Designing a minibinder for a DUF4145 domain

A lone tyrosine sits among lysines, arginines and histidines at a mostly helical site on the target, a eukaryotic DUF4145 domain-containing protein. An 88-residue minibinder faces this site with its second and third helices.

Target sequence: MVIRASKDLEYILEAYLGAQGKGLHEKCTSVQRFIPQPLQKKIRYLATIRNKLVHERDFHHIPDRPRFVESYQIAERDLRAVVAKHGRKPAGQKDDVCRMM

Starting binder: NIKPFNLEAFMEFSRNFAANIDEYNRRARELGDSDVVDLFSRAAFLASLVVSGEPFDDEDIDLMKLFHEEIQSPSMAGARRIAREIEQ

All structures and outcomes here are computed from models of the interface, not measured. Every substitution is in the binder, and each mutant is compared with the template, the best design so far.

1. Q: Binder V37 in helix 2 rests on target E26, and L66 in helix 3 on target Y45, T48 and K52. What does V37H+L66F do? A: Predicted binding is weaker. No reliable pose emerges, so crowding by the larger rings is only a guess.

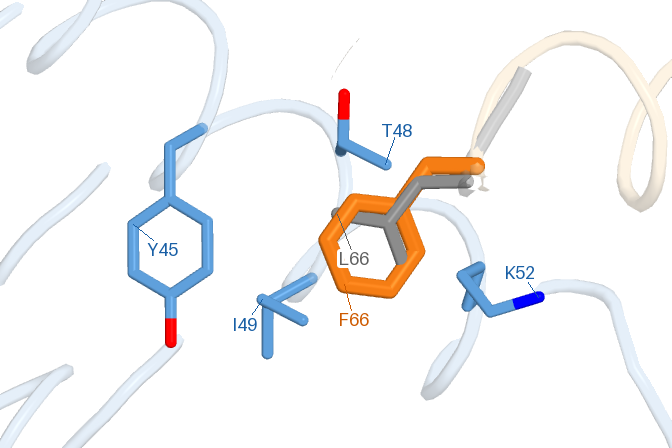
L66F near target Y45, T48, I49 and K52, with the old side chain gray, the new one orange and target residues blue. Only one of the repeated predictions is pictured each time, with dashes for its possible hydrogen bonds; the text counts only contacts that most of the models share.

2. Q: In helix 3, binder D62 forms a salt bridge with target R67, and E70 lies against target K52. How does D62E+E70R fare? A: It ranks far lower, with no trustworthy pose. Arginine may be repelled by that lysine, though the longer acid at 62 could also matter.

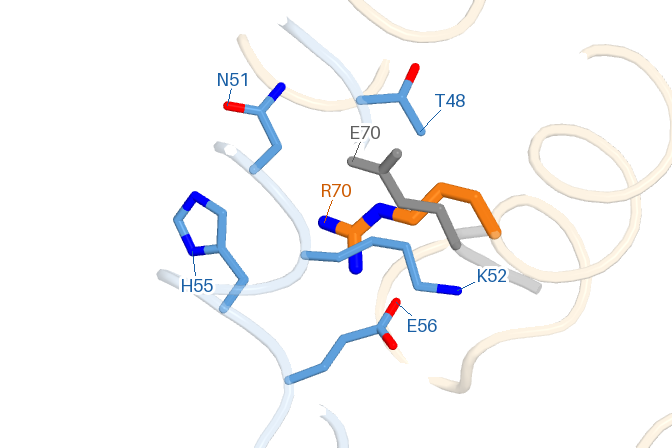
E70R beside target K52, H55 and E56.

3. Q: Binder D35 hydrogen-bonds to target H55, while S41 touches target H25 and E26. What follows from D35S+S41G? A: Predicted affinity decreases, and the binder's placement is uncertain. Both side chains shrink, and glycine may loosen helix 2.

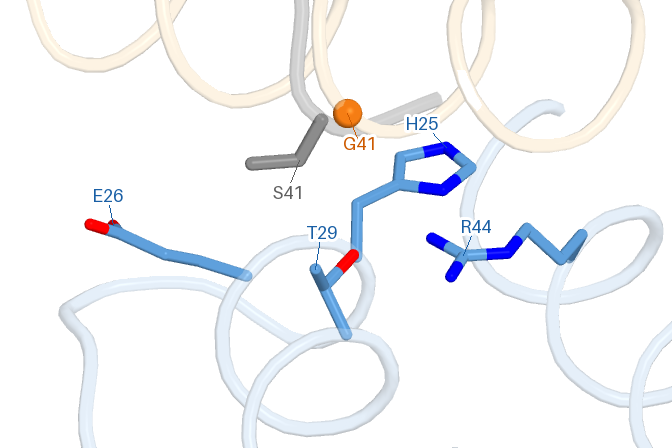
S41G near target H25, E26, T29 and R44.

4. Q: Binder F45 lies across target Q40, K41 and R44, and D60 pairs with that same K41. What about F45Y+D60I? A: The mutant ranks far worse and has no dependable pose. Isoleucine cannot form a salt bridge, and tyrosine's hydroxyl may fit poorly.

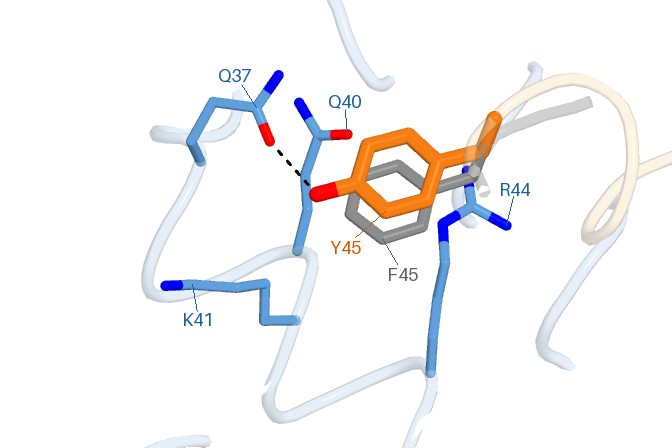
F45Y among target Q37, Q40, K41 and R44.

5. Q: Binder D38 hydrogen-bonds to target N51 and the backbone of target H25 and E26, while E70 touches target K52. How does D38F+E70D compare? A: Predicted binding is much weaker, and the pose is unresolved. Aspartate suits the exposed backbone NH groups where a target helix begins, and phenylalanine cannot replace those bonds.

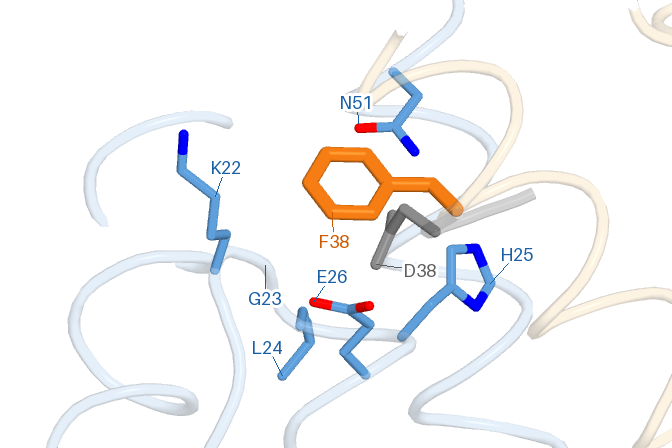
D38F by target G23, L24, H25, E26 and N51.

6. Q: Binder D35 bonds to target H55, and D38 to target N51 and the helix backbone. What does D35Q+D38P bring? A: It ranks lower. Binder Q35 and P38 touch target H55 and H25, respectively, without hydrogen bonds, and binder E69 loses its bridge to target K52. New bonds from binder S41 to target H25, T29 and R44 apparently cannot compensate.

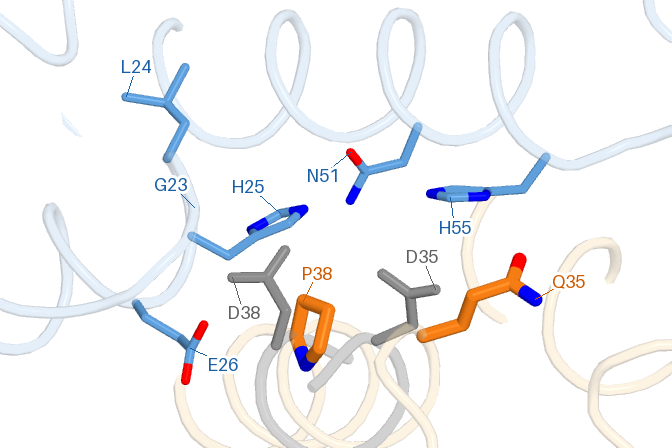
D35Q and D38P near target H25, E26, N51 and H55.

7. Q: Binder E69 forms a salt bridge with target K52, which E70 also touches. What happens with E69W+E70T? A: Predicted affinity falls, and no convincing complex forms in the model. Removing both acids plausibly leaves the lysine without a charged partner.

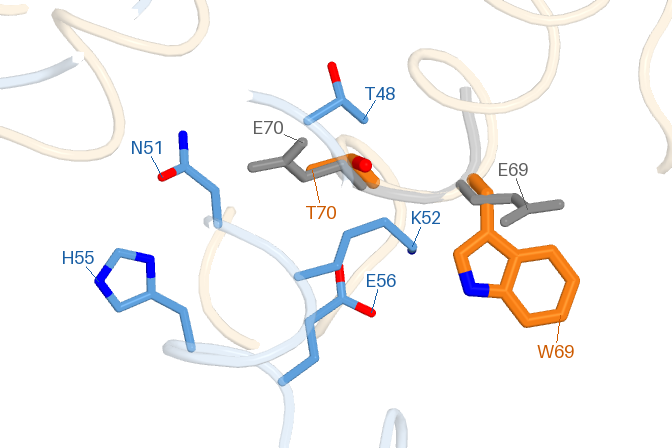
E69W and E70T around target K52, H55 and E56.

8. Q: Binder F56, in a loop, has no consistent target contact, and E70 leans on target K52. How does F56L+E70D do? A: Predicted binding is much stronger, and this becomes the template. Binder D70 gains a salt bridge to target K52 despite nearby target E56, and binder D38 adds a bond to the backbone of target L24, while binder D35 leaves target H55. The shorter acid may sit better, although L56, still without steady contact, could contribute indirectly.

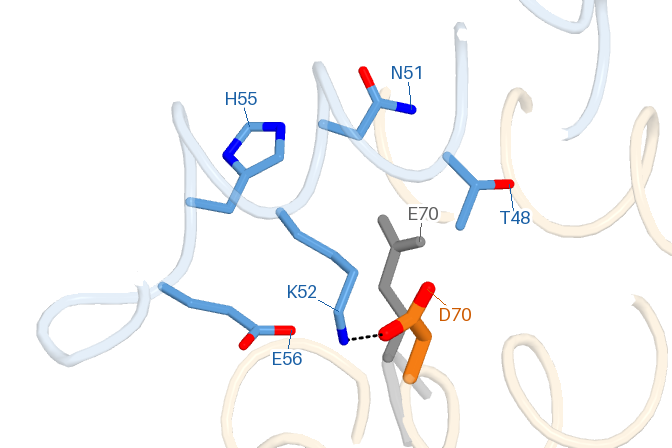
E70D beside target K52, H55 and E56.

9. Q: In helix 3, binder D58 makes no lasting target contact, and D70 pairs with target K52. What does D58E+D70E do? A: It ranks far lower. Binder E58 stays uninvolved, E70 only grazes the target, and D38 loses its bond to target L24. The charges are unchanged, suggesting that length matters.

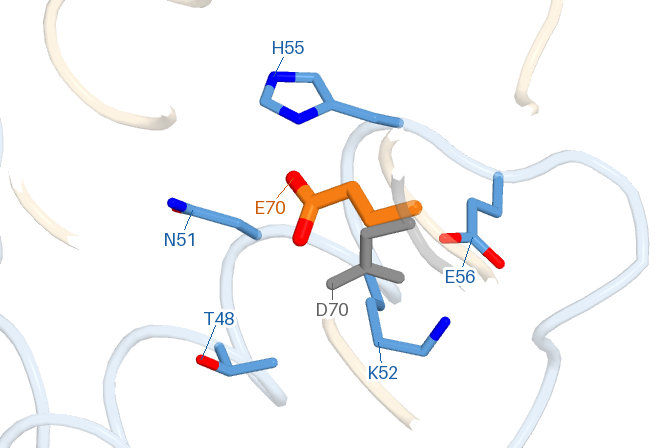
D70E near target N51, K52, H55 and E56.

10. Q: Binder I21 in helix 1 has no regular target contact, whereas D70 bridges to target K52. What is the effect of I21V+D70E? A: Predicted affinity drops sharply. Binder V21 remains uninvolved, and E70 touches the lysine without a salt bridge. The bond to target L24 disappears again, so suspicion falls on the shared D70E.

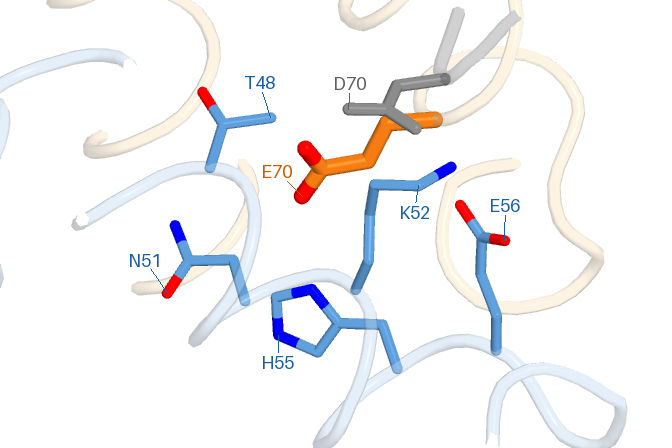
D70E with target T48, K52 and E56.

11. Q: Binder L49 in helix 2 meets target Q37, and L66 covers target Y45 and T48. How does L49V+L66K rank? A: Far worse, with no credible pose. Valine has less reach, and lysine probably suits a nonpolar contact beside target K52 poorly.

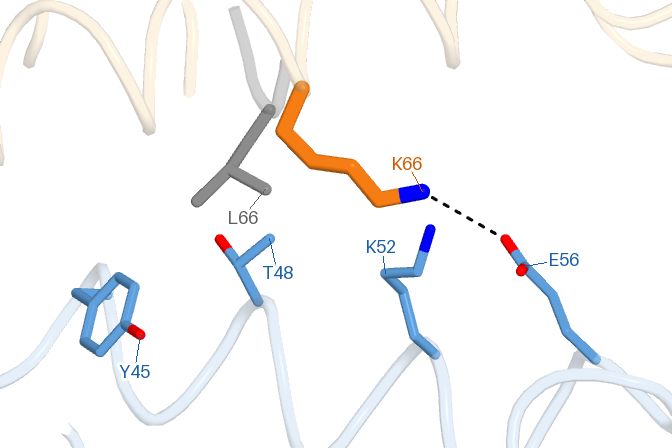
L66K near target Y45, T48 and K52.

12. Q: Binder K3, in a loop, lacks a stable target contact, and D70 pairs with target K52. What comes of K3E+D70E? A: Predicted binding is far weaker. Binder E3 finds no steady partner, and E70 merely brushes the target. Similar losses alongside different companion substitutions point to a preference for aspartate at 70.

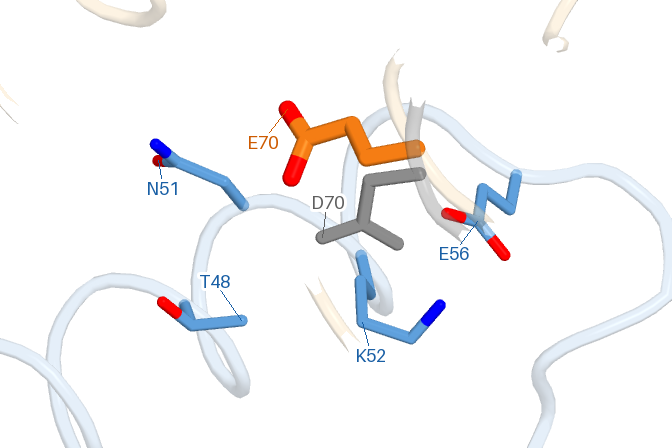
D70E facing target N51, K52 and E56.

13. Q: Binder V37 touches target E26, and D38 bonds to target N51 and the backbone of target L24 to E26. What about V37L+D38N? A: The mutant ranks much lower. Binder L37 hardly reaches target E26, and N38 rests on target H25 without hydrogen bonds. Asparagine is similar in size, so the missing charge is a likely cause.

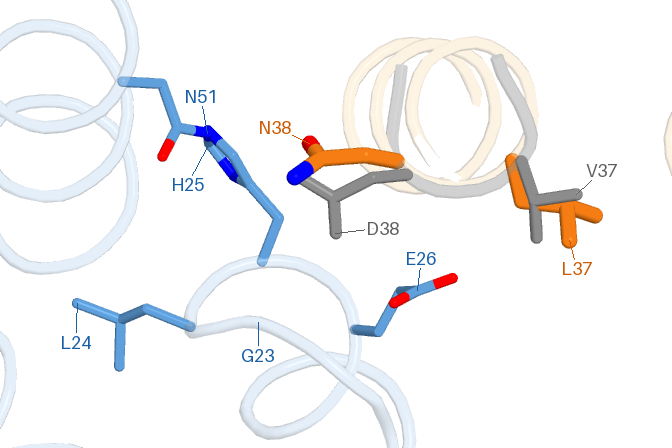
V37L and D38N near target L24, H25, E26 and N51.

14. Q: Binder R42 in helix 2 touches target H25 and hydrogen-bonds to target T48, while E69 bridges to target K52. How does R42I+E69I compare? A: Predicted affinity is about the same, and the template stays. Binder I42 nestles against target H25 and R44, I69 scarcely meets target K52, and binder D57 gains a bridge to target K41. The lost polar contacts may be dispensable, or the gains may offset them.

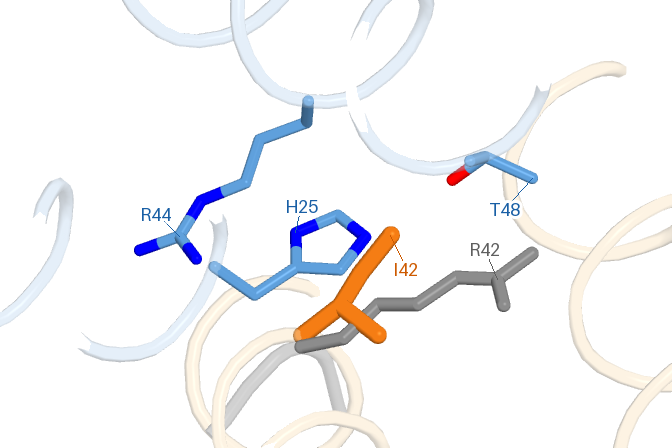
R42I among target H25, R44 and T48.

15. Q: Binder D38 caps the target helix near H25, and F45 spans target Q37, Q40, K41 and R44. What does D38N+F45S do? A: It ranks far worse and cannot be placed reliably. Losing the capping charge and the ring's broad surface may both count.

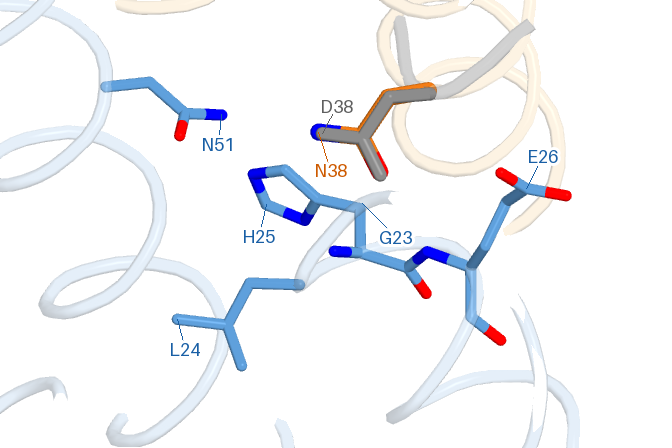
D38N, overlaid on the template's pose, near target L24, H25, E26 and N51.

16. Q: Binder D62 pairs with target R67, and D70 with target K52. What follows from D62E+D70L? A: Predicted affinity decreases greatly, leaving the pose in doubt. Leucine offers no polar bonds, but D62E, also present in mutant 2, may share the blame.

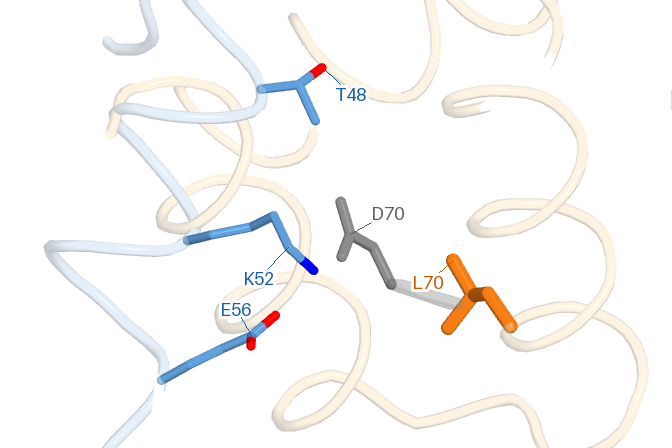
D70L, overlaid on the template's pose, near target T48, K52 and E56.

17. Q: Binder L49 touches target Q37, and L63 in helix 3 lies on target K41 and Y45. How does L49F+L63Q fare? A: Predicted binding is much weaker. Binder F49 reaches target Q37 and K41, and Q63 bonds to that lysine's backbone while still touching target Y45. Binder E59 loses target K41 and its bridge to K42, a loss that may outweigh those gains.

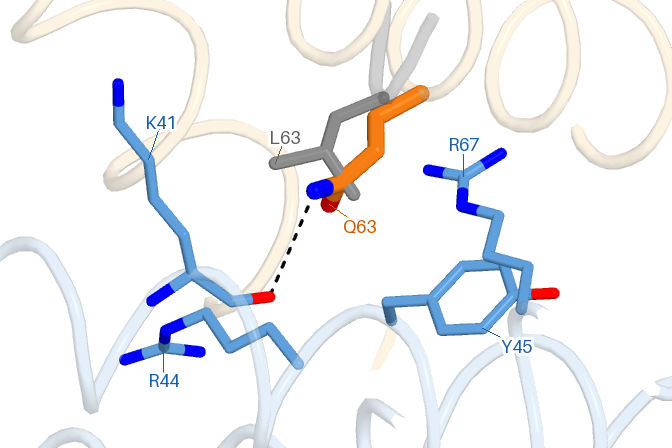
L63Q among target K41, R44, Y45 and R67.

18. Q: Binder F45 covers target Q37, Q40, K41 and R44, and E69 pairs with target K52. What happens with F45N+E69M? A: It ranks far lower, with no clear pose. Since mutant 14 tolerates losing E69, the missing ring is the likelier cause.

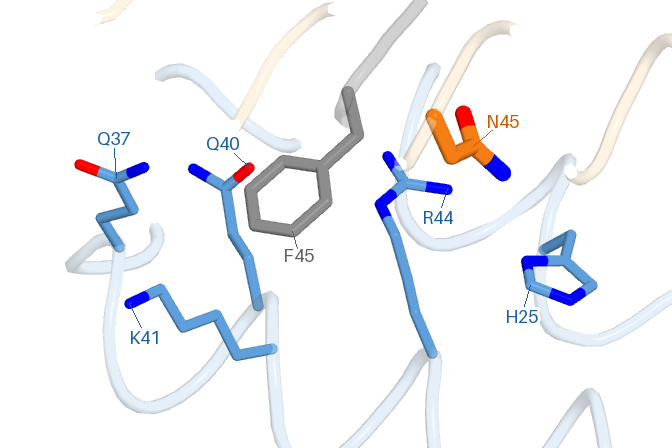
F45N near target Q37, Q40, K41 and R44.

19. Q: Binder I21 has no steady target contact, and R42 meets target H25 and T48. What does I21V+R42L bring? A: Predicted affinity increases, making this the template. Binder V21 remains uninvolved, while L42 fits against target H25, R44 and T48, and binder L66 gains target I49 and K52. Binder D70 loses its salt bridge, so that bond alone cannot explain aspartate's apparent advantage. Leucine plausibly helps by packing well and removing a positive charge near target R44, though I21V may contribute.

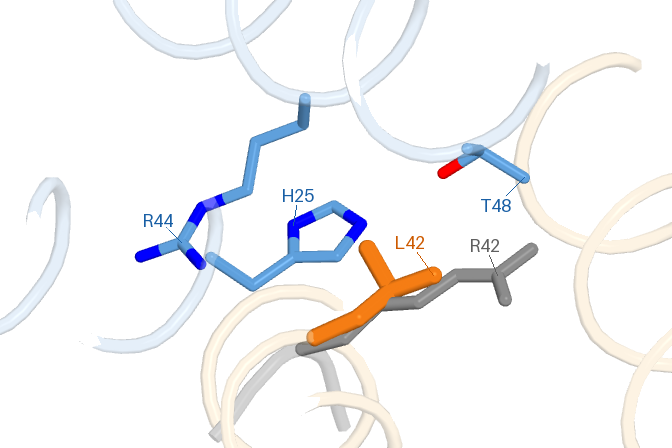
R42L among target H25, R44 and T48.

Mutant 19 is the best overall, carrying I21V+R42L+F56L+E70D. It ranks far higher than the start, with a confidently modelled interface.

Final binder: NIKPFNLEAFMEFSRNFAANVDEYNRRARELGDSDVVDLFSLAAFLASLVVSGEPLDDEDIDLMKLFHEDIQSPSMAGARRIAREIEQ

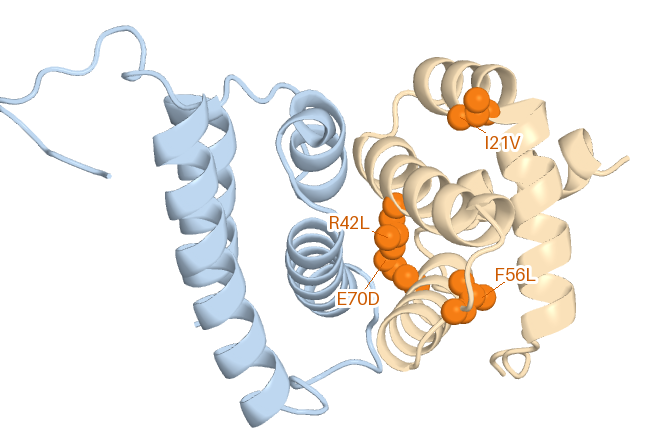
The final complex, with the target pale blue, the binder pale orange and side chains that differ from the start as orange spheres.

Because substitutions come in pairs, each position's preference is an inference. The predictions favor aspartate at binder 38, bonding to target N51 and the backbone of H25 and E26. They also favor aspartate at binder 70, which in the final model touches target K52 and hydrogen-bonds to target H55 and, through backbone, E56.

In the middle of the interface, they favor nonpolar binder side chains: F45 across target Q37, Q40, K41 and R44, L42 against target H25, R44 and T48, and L63 and L66 around target Y45. Binder acids E59, D60 and D62 meet target K42, K41 and R67, respectively, while binder E69 seems more negotiable.

The predictions argue against removing the charge at binder 38, lengthening or replacing the aspartate at 70, putting polar groups at 45, 63 or 66, and adding positive charge near target K52.